# A nanobody against 3-hydroxybutyryl-CoA dehydrogenase

Our target is 3-hydroxybutyryl-CoA dehydrogenase from Gammaproteobacteria, possibly just one domain: MAESNAAIQSAAIIGAGTMGRGIAYLFAQKGIRTVLYNRNGNTLNQAREYIAQDLNKKVEQGKIALQDKGAVLANLMFTSVFEAIADSELVIETIAEQEQTKLEVLAAIAAVVKPEHADRHQYLLTVA

Our starting nanobody, numbered sequentially along its chain: QVQLQESGGGLVQAGGSLRLSCAASGTDFEILVMGWYRQAPGKEREFVAAITSDGNTDYADSVKGRFTISRDNAKNTVYLQMNSLKPEDTAVYYCAVIVLPRGTRPLDLYWGQGTQVTVSS

In silico complex, binder last:
Amino acid sequence: MAESNAAIQSAAIIGAGTMGRGIAYLFAQKGIRTVLYNRNGNTLNQAREYIAQDLNKKVEQGKIALQDKGAVLANLMFTSVFEAIADSELVIETIAEQEQTKLEVLAAIAAVVKPEHADRHQYLLTVA
Amino acid sequence: QVQLQESGGGLVQAGGSLRLSCAASGTDFEILVMGWYRQAPGKEREFVAAITSDGNTDYADSVKGRFTISRDNAKNTVYLQMNSLKPEDTAVYYCAVIVLPRGTRPLDLYWGQGTQVTVSS
Repeated sequence: MAESNAAIQSAAIIGAGTMGRGIAYLFAQKGIRTVLYNRNGNTLNQAREYIAQDLNKKVEQGKIALQDKGAVLANLMFTSVFEAIADSELVIETIAEQEQTKLEVLAAIAAVVKPEHADRHQYLLTVA
Repeated sequence: QVQLQESGGGLVQAGGSLRLSCAASGTDFEILVMGWYRQAPGKEREFVAAITSDGNTDYADSVKGRFTISRDNAKNTVYLQMNSLKPEDTAVYYCAVIVLPRGTRPLDLYWGQGTQVTVSS
């Protein structure tokens, strides 16, 4: 069914591996406020450095201005606090594949997101 | 508005191949993420594969090495090449896209209507 839940102005990405950080970076470049969540803080630091390095390369190449780098980074929140996803309108999960883990993650998302977002396709499950 | 047209499903013998297509059409938009999901009767919808606009791909463990996702940006089309098909791959396959309509910041999420894949033993 090709039906839209328009006005998704904020997103949360659960999992900061290659796919998750890539999606978060892509969204931030398009001006979407994006929370990148990961339990492991080292993985978050690696994602932050990867994004910063790629932005620096683009500034060096003249593809974006220095102020554009700042704007992209301002769209990103790197966090290990799961409750930070509470205000996000779209939640993309990139770490869970097993059925039991999926149910645990869905329940945790439901516990923290706002009720008005819970039944408007607020999440899309992916596996990384 | 974006419309999705899925195609390529059908009946195939185990060990065979199918190629699914999902073409996105509509007024000005940029596709950021495209993916495939599947749902077998009595089961929850599960992730199969995804590709981002800059070419990053990911796959469910159950299909790695057998399925390949690709996209043609000029045609706004995503493909799923499914090789070495097994009866366990039988499901309705759904295309999903996350788009950014030109001139706006809100993202839109669209789902296709699904295409049946049946793998006989």

The site combines a helical face of the target (Met19, Ile23, Leu26, Phe27, Lys30), strands carrying Ile92 and Leu125, and loops near both ends of the chain. All structures and binding changes here are computed, and none has been confirmed by measurement. We compare each variant with the reference, the best design so far.

## 1. D108E

We begin in CDR3, where D108E scores above the starting design and becomes the reference. Asp108 only grazes target Ala7 and Ile8, and the longer, equally acidic glutamate grazes Ile8 alone. Binder Asp58 also stops packing on target Ala128, so the contacts don't explain the gain.

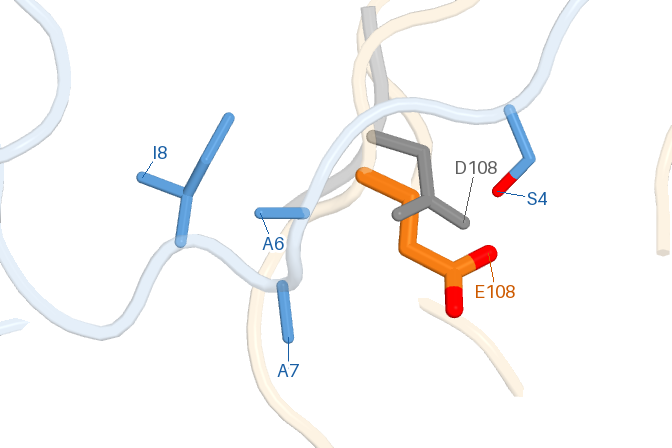
D108E near target Ala7 and Ile8, with the old side chain gray, the new one orange and target residues blue. Only one of the repeated predictions is pictured each time, with dashes for its possible hydrogen bonds; the description keeps to bonds found in a majority of the models.

## 2. E108V

With E108V, the modelled interface deteriorates sharply, and we keep glutamate. Glu108 merely brushes target Ile8, yet the valine variant has no reliable pose. Perhaps the loop needs the charge or dislikes a side chain branching beside its backbone.

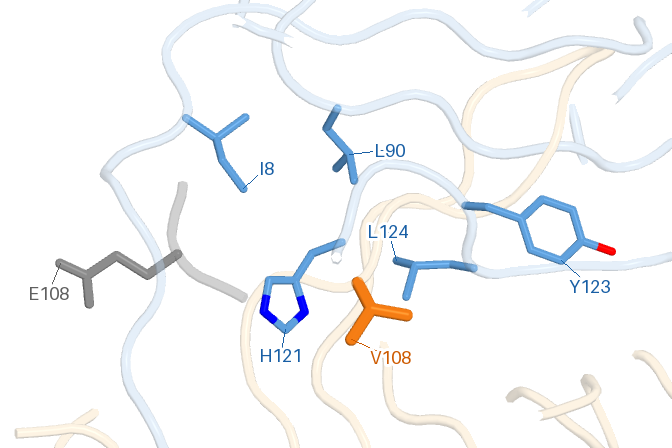
E108V laid onto the earlier design's pose, near target Ile8, Leu90 and Tyr123.

## 3. V33A

Over in CDR1, V33A scores far below the reference. Valine lightly touches target Phe27 and Leu125, while alanine makes no consistent contact. Removing those methyl groups may leave a gap beside the hydrophobic surface or weaken the loop's support.

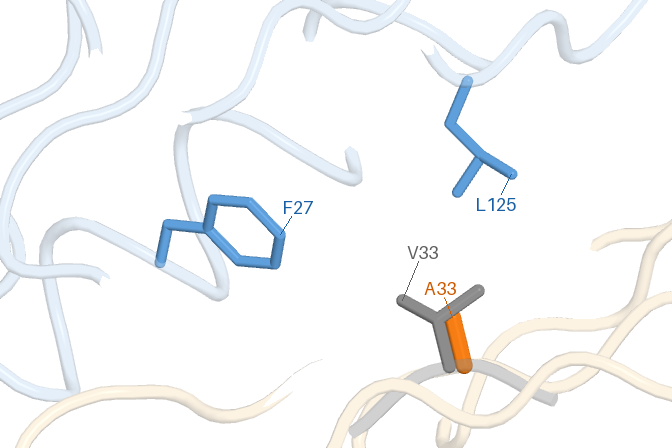
V33A beside target Phe27 and Leu125.

## 4. Y59L

Y59L, in CDR2, scores about level with the reference, so tyrosine stays. It skims target Glu97 and Ala128, and leucine has no lasting contact. The aromatic ring seems to contribute little here.

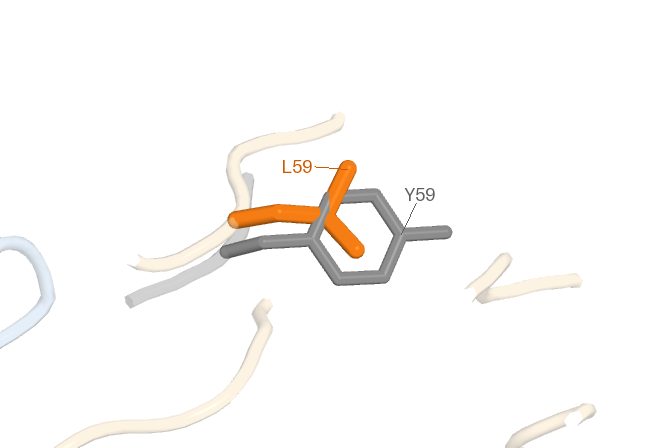
L59 replacing Tyr59 in Y59L, with no target residue close enough to be drawn.

## 5. L32P

The modelled interface deteriorates badly with L32P in CDR1. Leucine packs against target Phe27 and Lys30; proline lies against Leu26 and Phe27, and binder Val33 gains target Ile23. Since packing survives, I suspect that proline's constrained backbone and missing amide hydrogen suit this loop poorly.

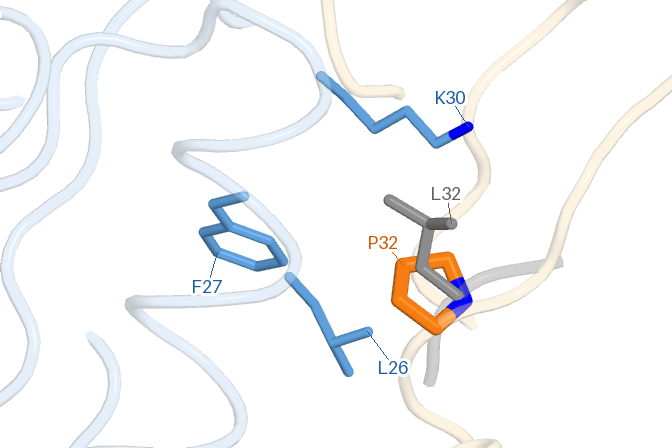
L32P beside target Leu26, Phe27 and Lys30.

## 6. L107Y

Back in CDR3, L107Y scores far below the reference. Leu107 forms a backbone-to-backbone hydrogen bond with target Ile8 and nestles among Ile8, Phe27 and Ile32. With tyrosine, no convincing pose emerges. Its larger, hydroxyl-tipped ring probably fits this nonpolar pocket badly.

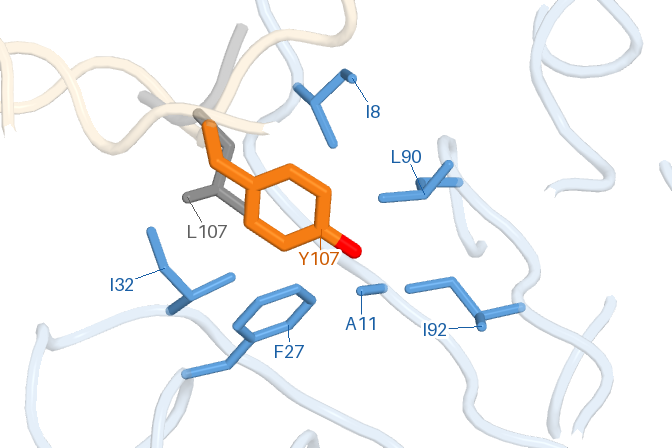
L107Y laid onto the earlier design's pose, among target Ile8, Phe27 and Ile32.

## 7. Y110H

Y110H leaves the modelled interface about as good as before, and we don't adopt it. This CDR3 tyrosine brushes target Glu3 and Ser4, whereas histidine holds no stable contact. Binder Val33 picks up target Ile23. Apparently, little depends on this peripheral ring.

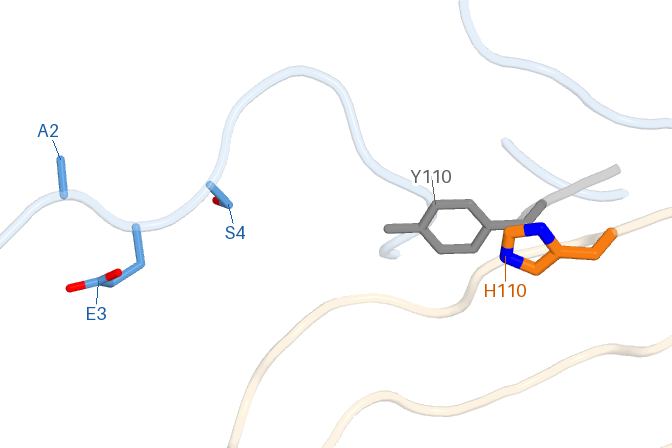
Y110H near target Ala2, Glu3 and Ser4.

## 8. L107Q

For L107Q, the deterioration in the modelled interface is large. Leucine's packing on target Ile8, Phe27 and Ile32 gives way to an uncertain pose. Glutamine is near leucine in size but polar, so, together with tyrosine, it suggests that this pocket wants an aliphatic group.

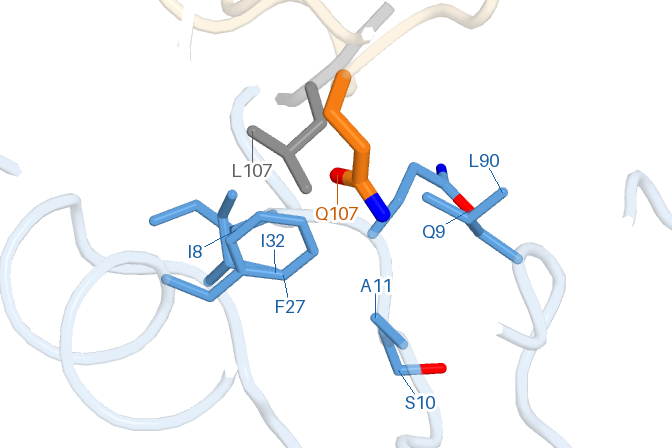
L107Q among target Ile8, Phe27, Ile32 and Leu90.

## 9. S53D

In CDR2, S53D scores below the reference. Serine just reaches target Leu26, and aspartate presses against it. Closer contact needn't help: a carboxylate beside leucine probably gives up water without finding a polar partner.

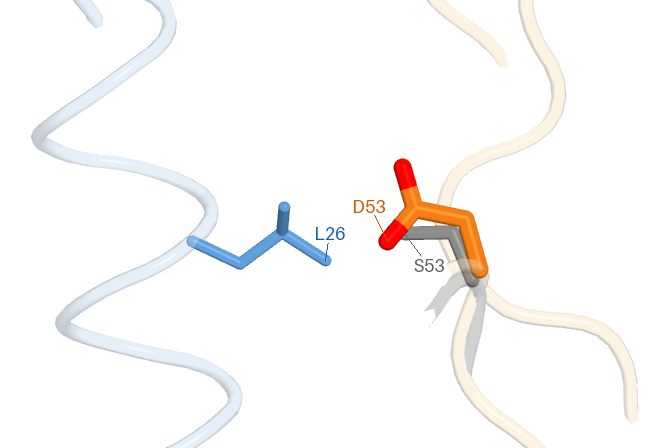
S53D beside target Leu26.

## 10. A50E

Also in CDR2, A50E makes the modelled interface deteriorate steeply. Alanine grazes target Met19; glutamate packs against it, while binder Thr52 loses its own Met19 contact. The likely cost is a charge buried against a hydrophobic surface.

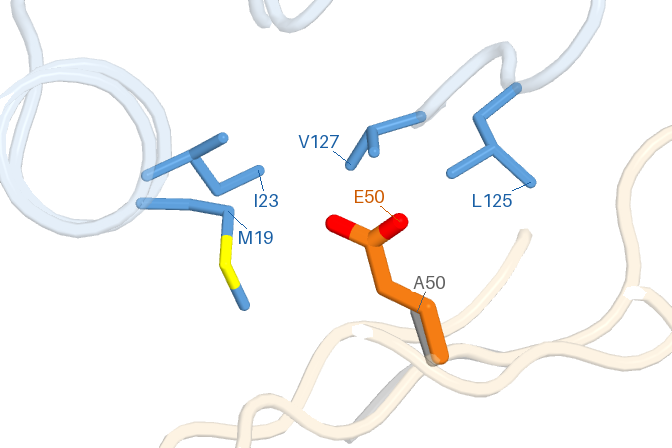
A50E near target Met19, Ile23, Leu125 and Val127.

## 11. P106R

The modelled interface improves with P106R in CDR3, giving us a new reference. Proline packs on target Ala7, Ile8 and Gln9, and arginine retains Ala7 and Gln9. Elsewhere, binder Val33 gains target Ile23 and binder Asp58 regains target Ala128. No salt bridge appears, so the benefit may come from a freer loop letting the nanobody settle differently.

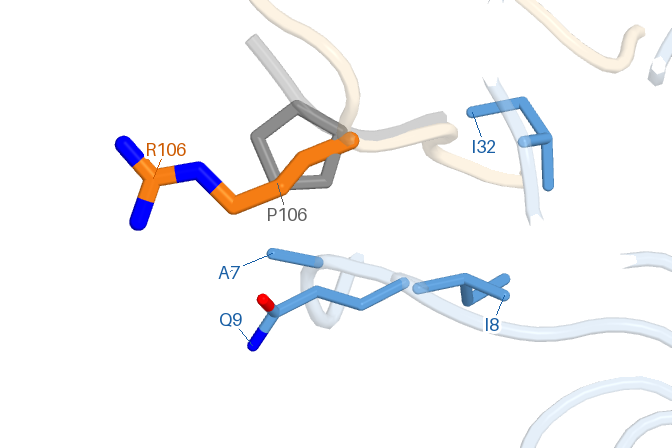
P106R near target Ala7, Ile8 and Gln9.

## 12. E108V

Now alongside Arg106, E108V scores below the reference. Glutamate skims target Asn5 and Ala6, and valine skims Asn5, Ala7 and Ile8. Binder Leu109 even gains a backbone hydrogen bond to target Asn5. The penalty is milder than before, but these contacts don't account for it.

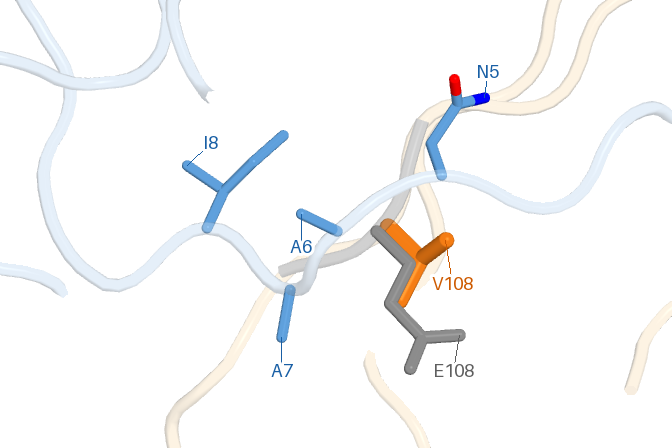
E108V beside target Asn5, Ala6, Ala7 and Ile8.

## 13. A50L

A50L scores roughly the same as the reference, and alanine remains. Leucine turns light touches on target Met19 and Thr126 into real packing, but binder Val33 loses target Ile23 and binder Asp58 loses target Ala128. These changes may cancel. Because leucine is tolerated, glutamate's penalty probably reflects charge more than size.

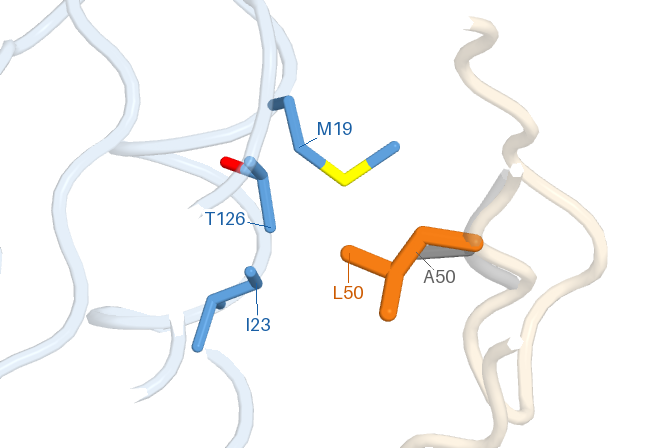
A50L near target Met19, Ile23 and Thr126.

## 14. E108T

With E108T, the modelled interface deteriorates. Glutamate's faint contacts with target Asn5 and Ala6 become threonine's with Asn5 and Ala7, and binder Val33 loses target Ile23. Threonine is polar but, like valine, uncharged and branched beside the backbone. Either shared feature could be responsible.

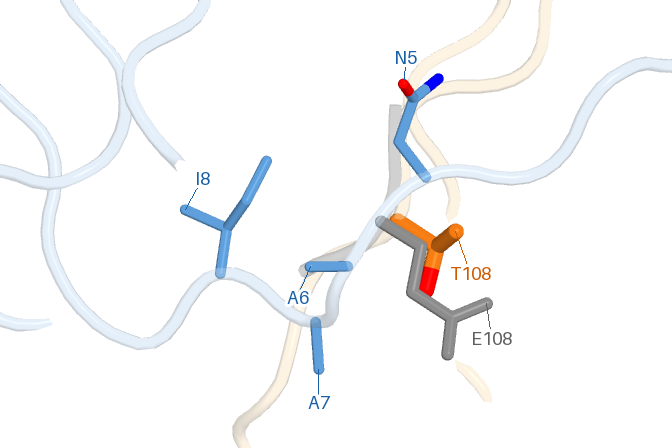
E108T beside target Asn5, Ala6, Ala7 and Ile8.

## 15. D58N

D58N, in CDR2, scores above the reference and replaces it. Aspartate packs on target Met19, Val127 and Ala128, hydrogen-bonding to the backbone of the last two. Asparagine keeps just the Val127 backbone bond, while binder Tyr37 gains packing on target Thr126. A neutral amide may sit more comfortably by this largely nonpolar chain end.

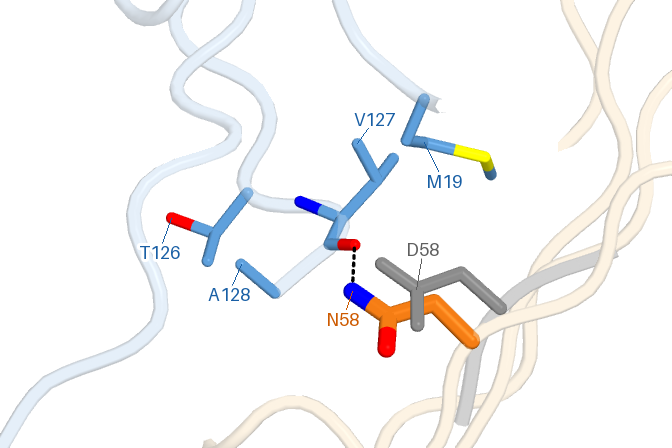
D58N near target Met19, Thr126, Val127 and Ala128.

## 16. L32I

L32I brings no appreciable change in the modelled interface, so leucine stays. Isoleucine retains leucine's packing on target Leu26 and Phe27 but loses Lys30. Binder Asp54 and Tyr110 gain target Leu26 and Glu3, respectively, while binder Val33 loses target Phe27. Proline also lacked the Lys30 contact, so its penalty more likely arises from the backbone.

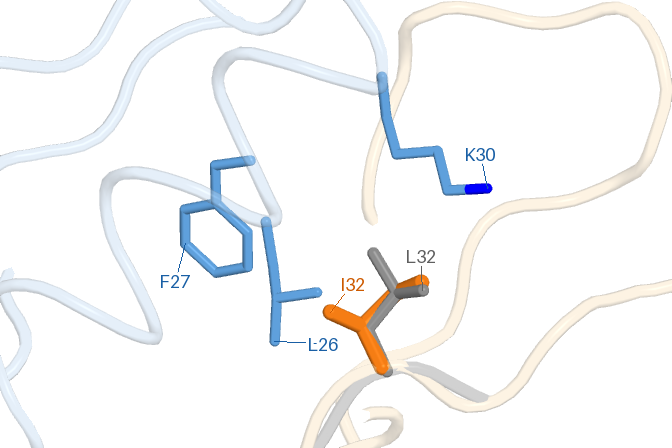
L32I beside target Leu26, Phe27 and Lys30.

## What the target wants

The best design carries D58N/P106R/D108E and scores far above the start, with a confidently predicted interface: QVQLQESGGGLVQAGGSLRLSCAASGTDFEILVMGWYRQAPGKEREFVAAITSDGNTNYADSVKGRFTISRDNAKNTVYLQMNSLKPEDTAVYYCAVIVLPRGTRRLELYWGQGTQVTVSS

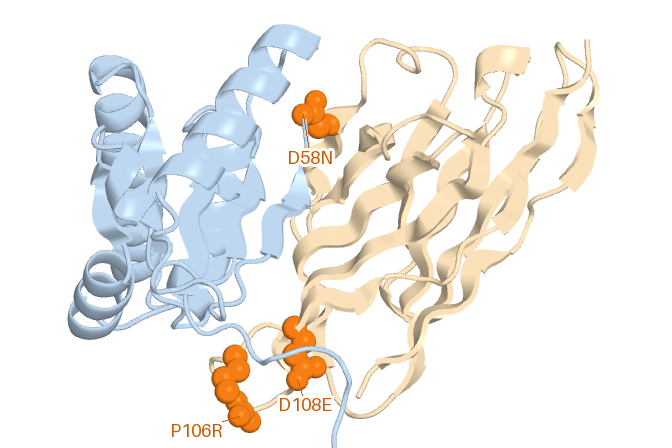
The final complex, with the target pale blue, the binder pale orange and side chains that differ from the start as orange spheres.

The predictions favor a hydrophobic center. Binder Leu107 fills the pocket of target Ile8, Phe27 and Ile32 and bonds to the Ile8 backbone. Against the target's helical face, the binder does well with valine at 33 and leucine or isoleucine at 32. Other modelled supports go untested by substitution: binder Glu30 forms a salt bridge with target Lys30, binder Ile98 packs on target Phe27, Ile92 and Leu125, and framework Tyr37 and Phe47 cover the target's last residues.

Around that center, the predictions favor a nonpolar side chain at binder position 50, a neutral amide at 58, arginine over proline at 106 and glutamate at 108. Positions 59 and 110 tolerate the changes tried. They argue against acids at 50 or 53, proline at 32, shrinking 33, valine or threonine at 108, and polar or bulkier replacements for Leu107.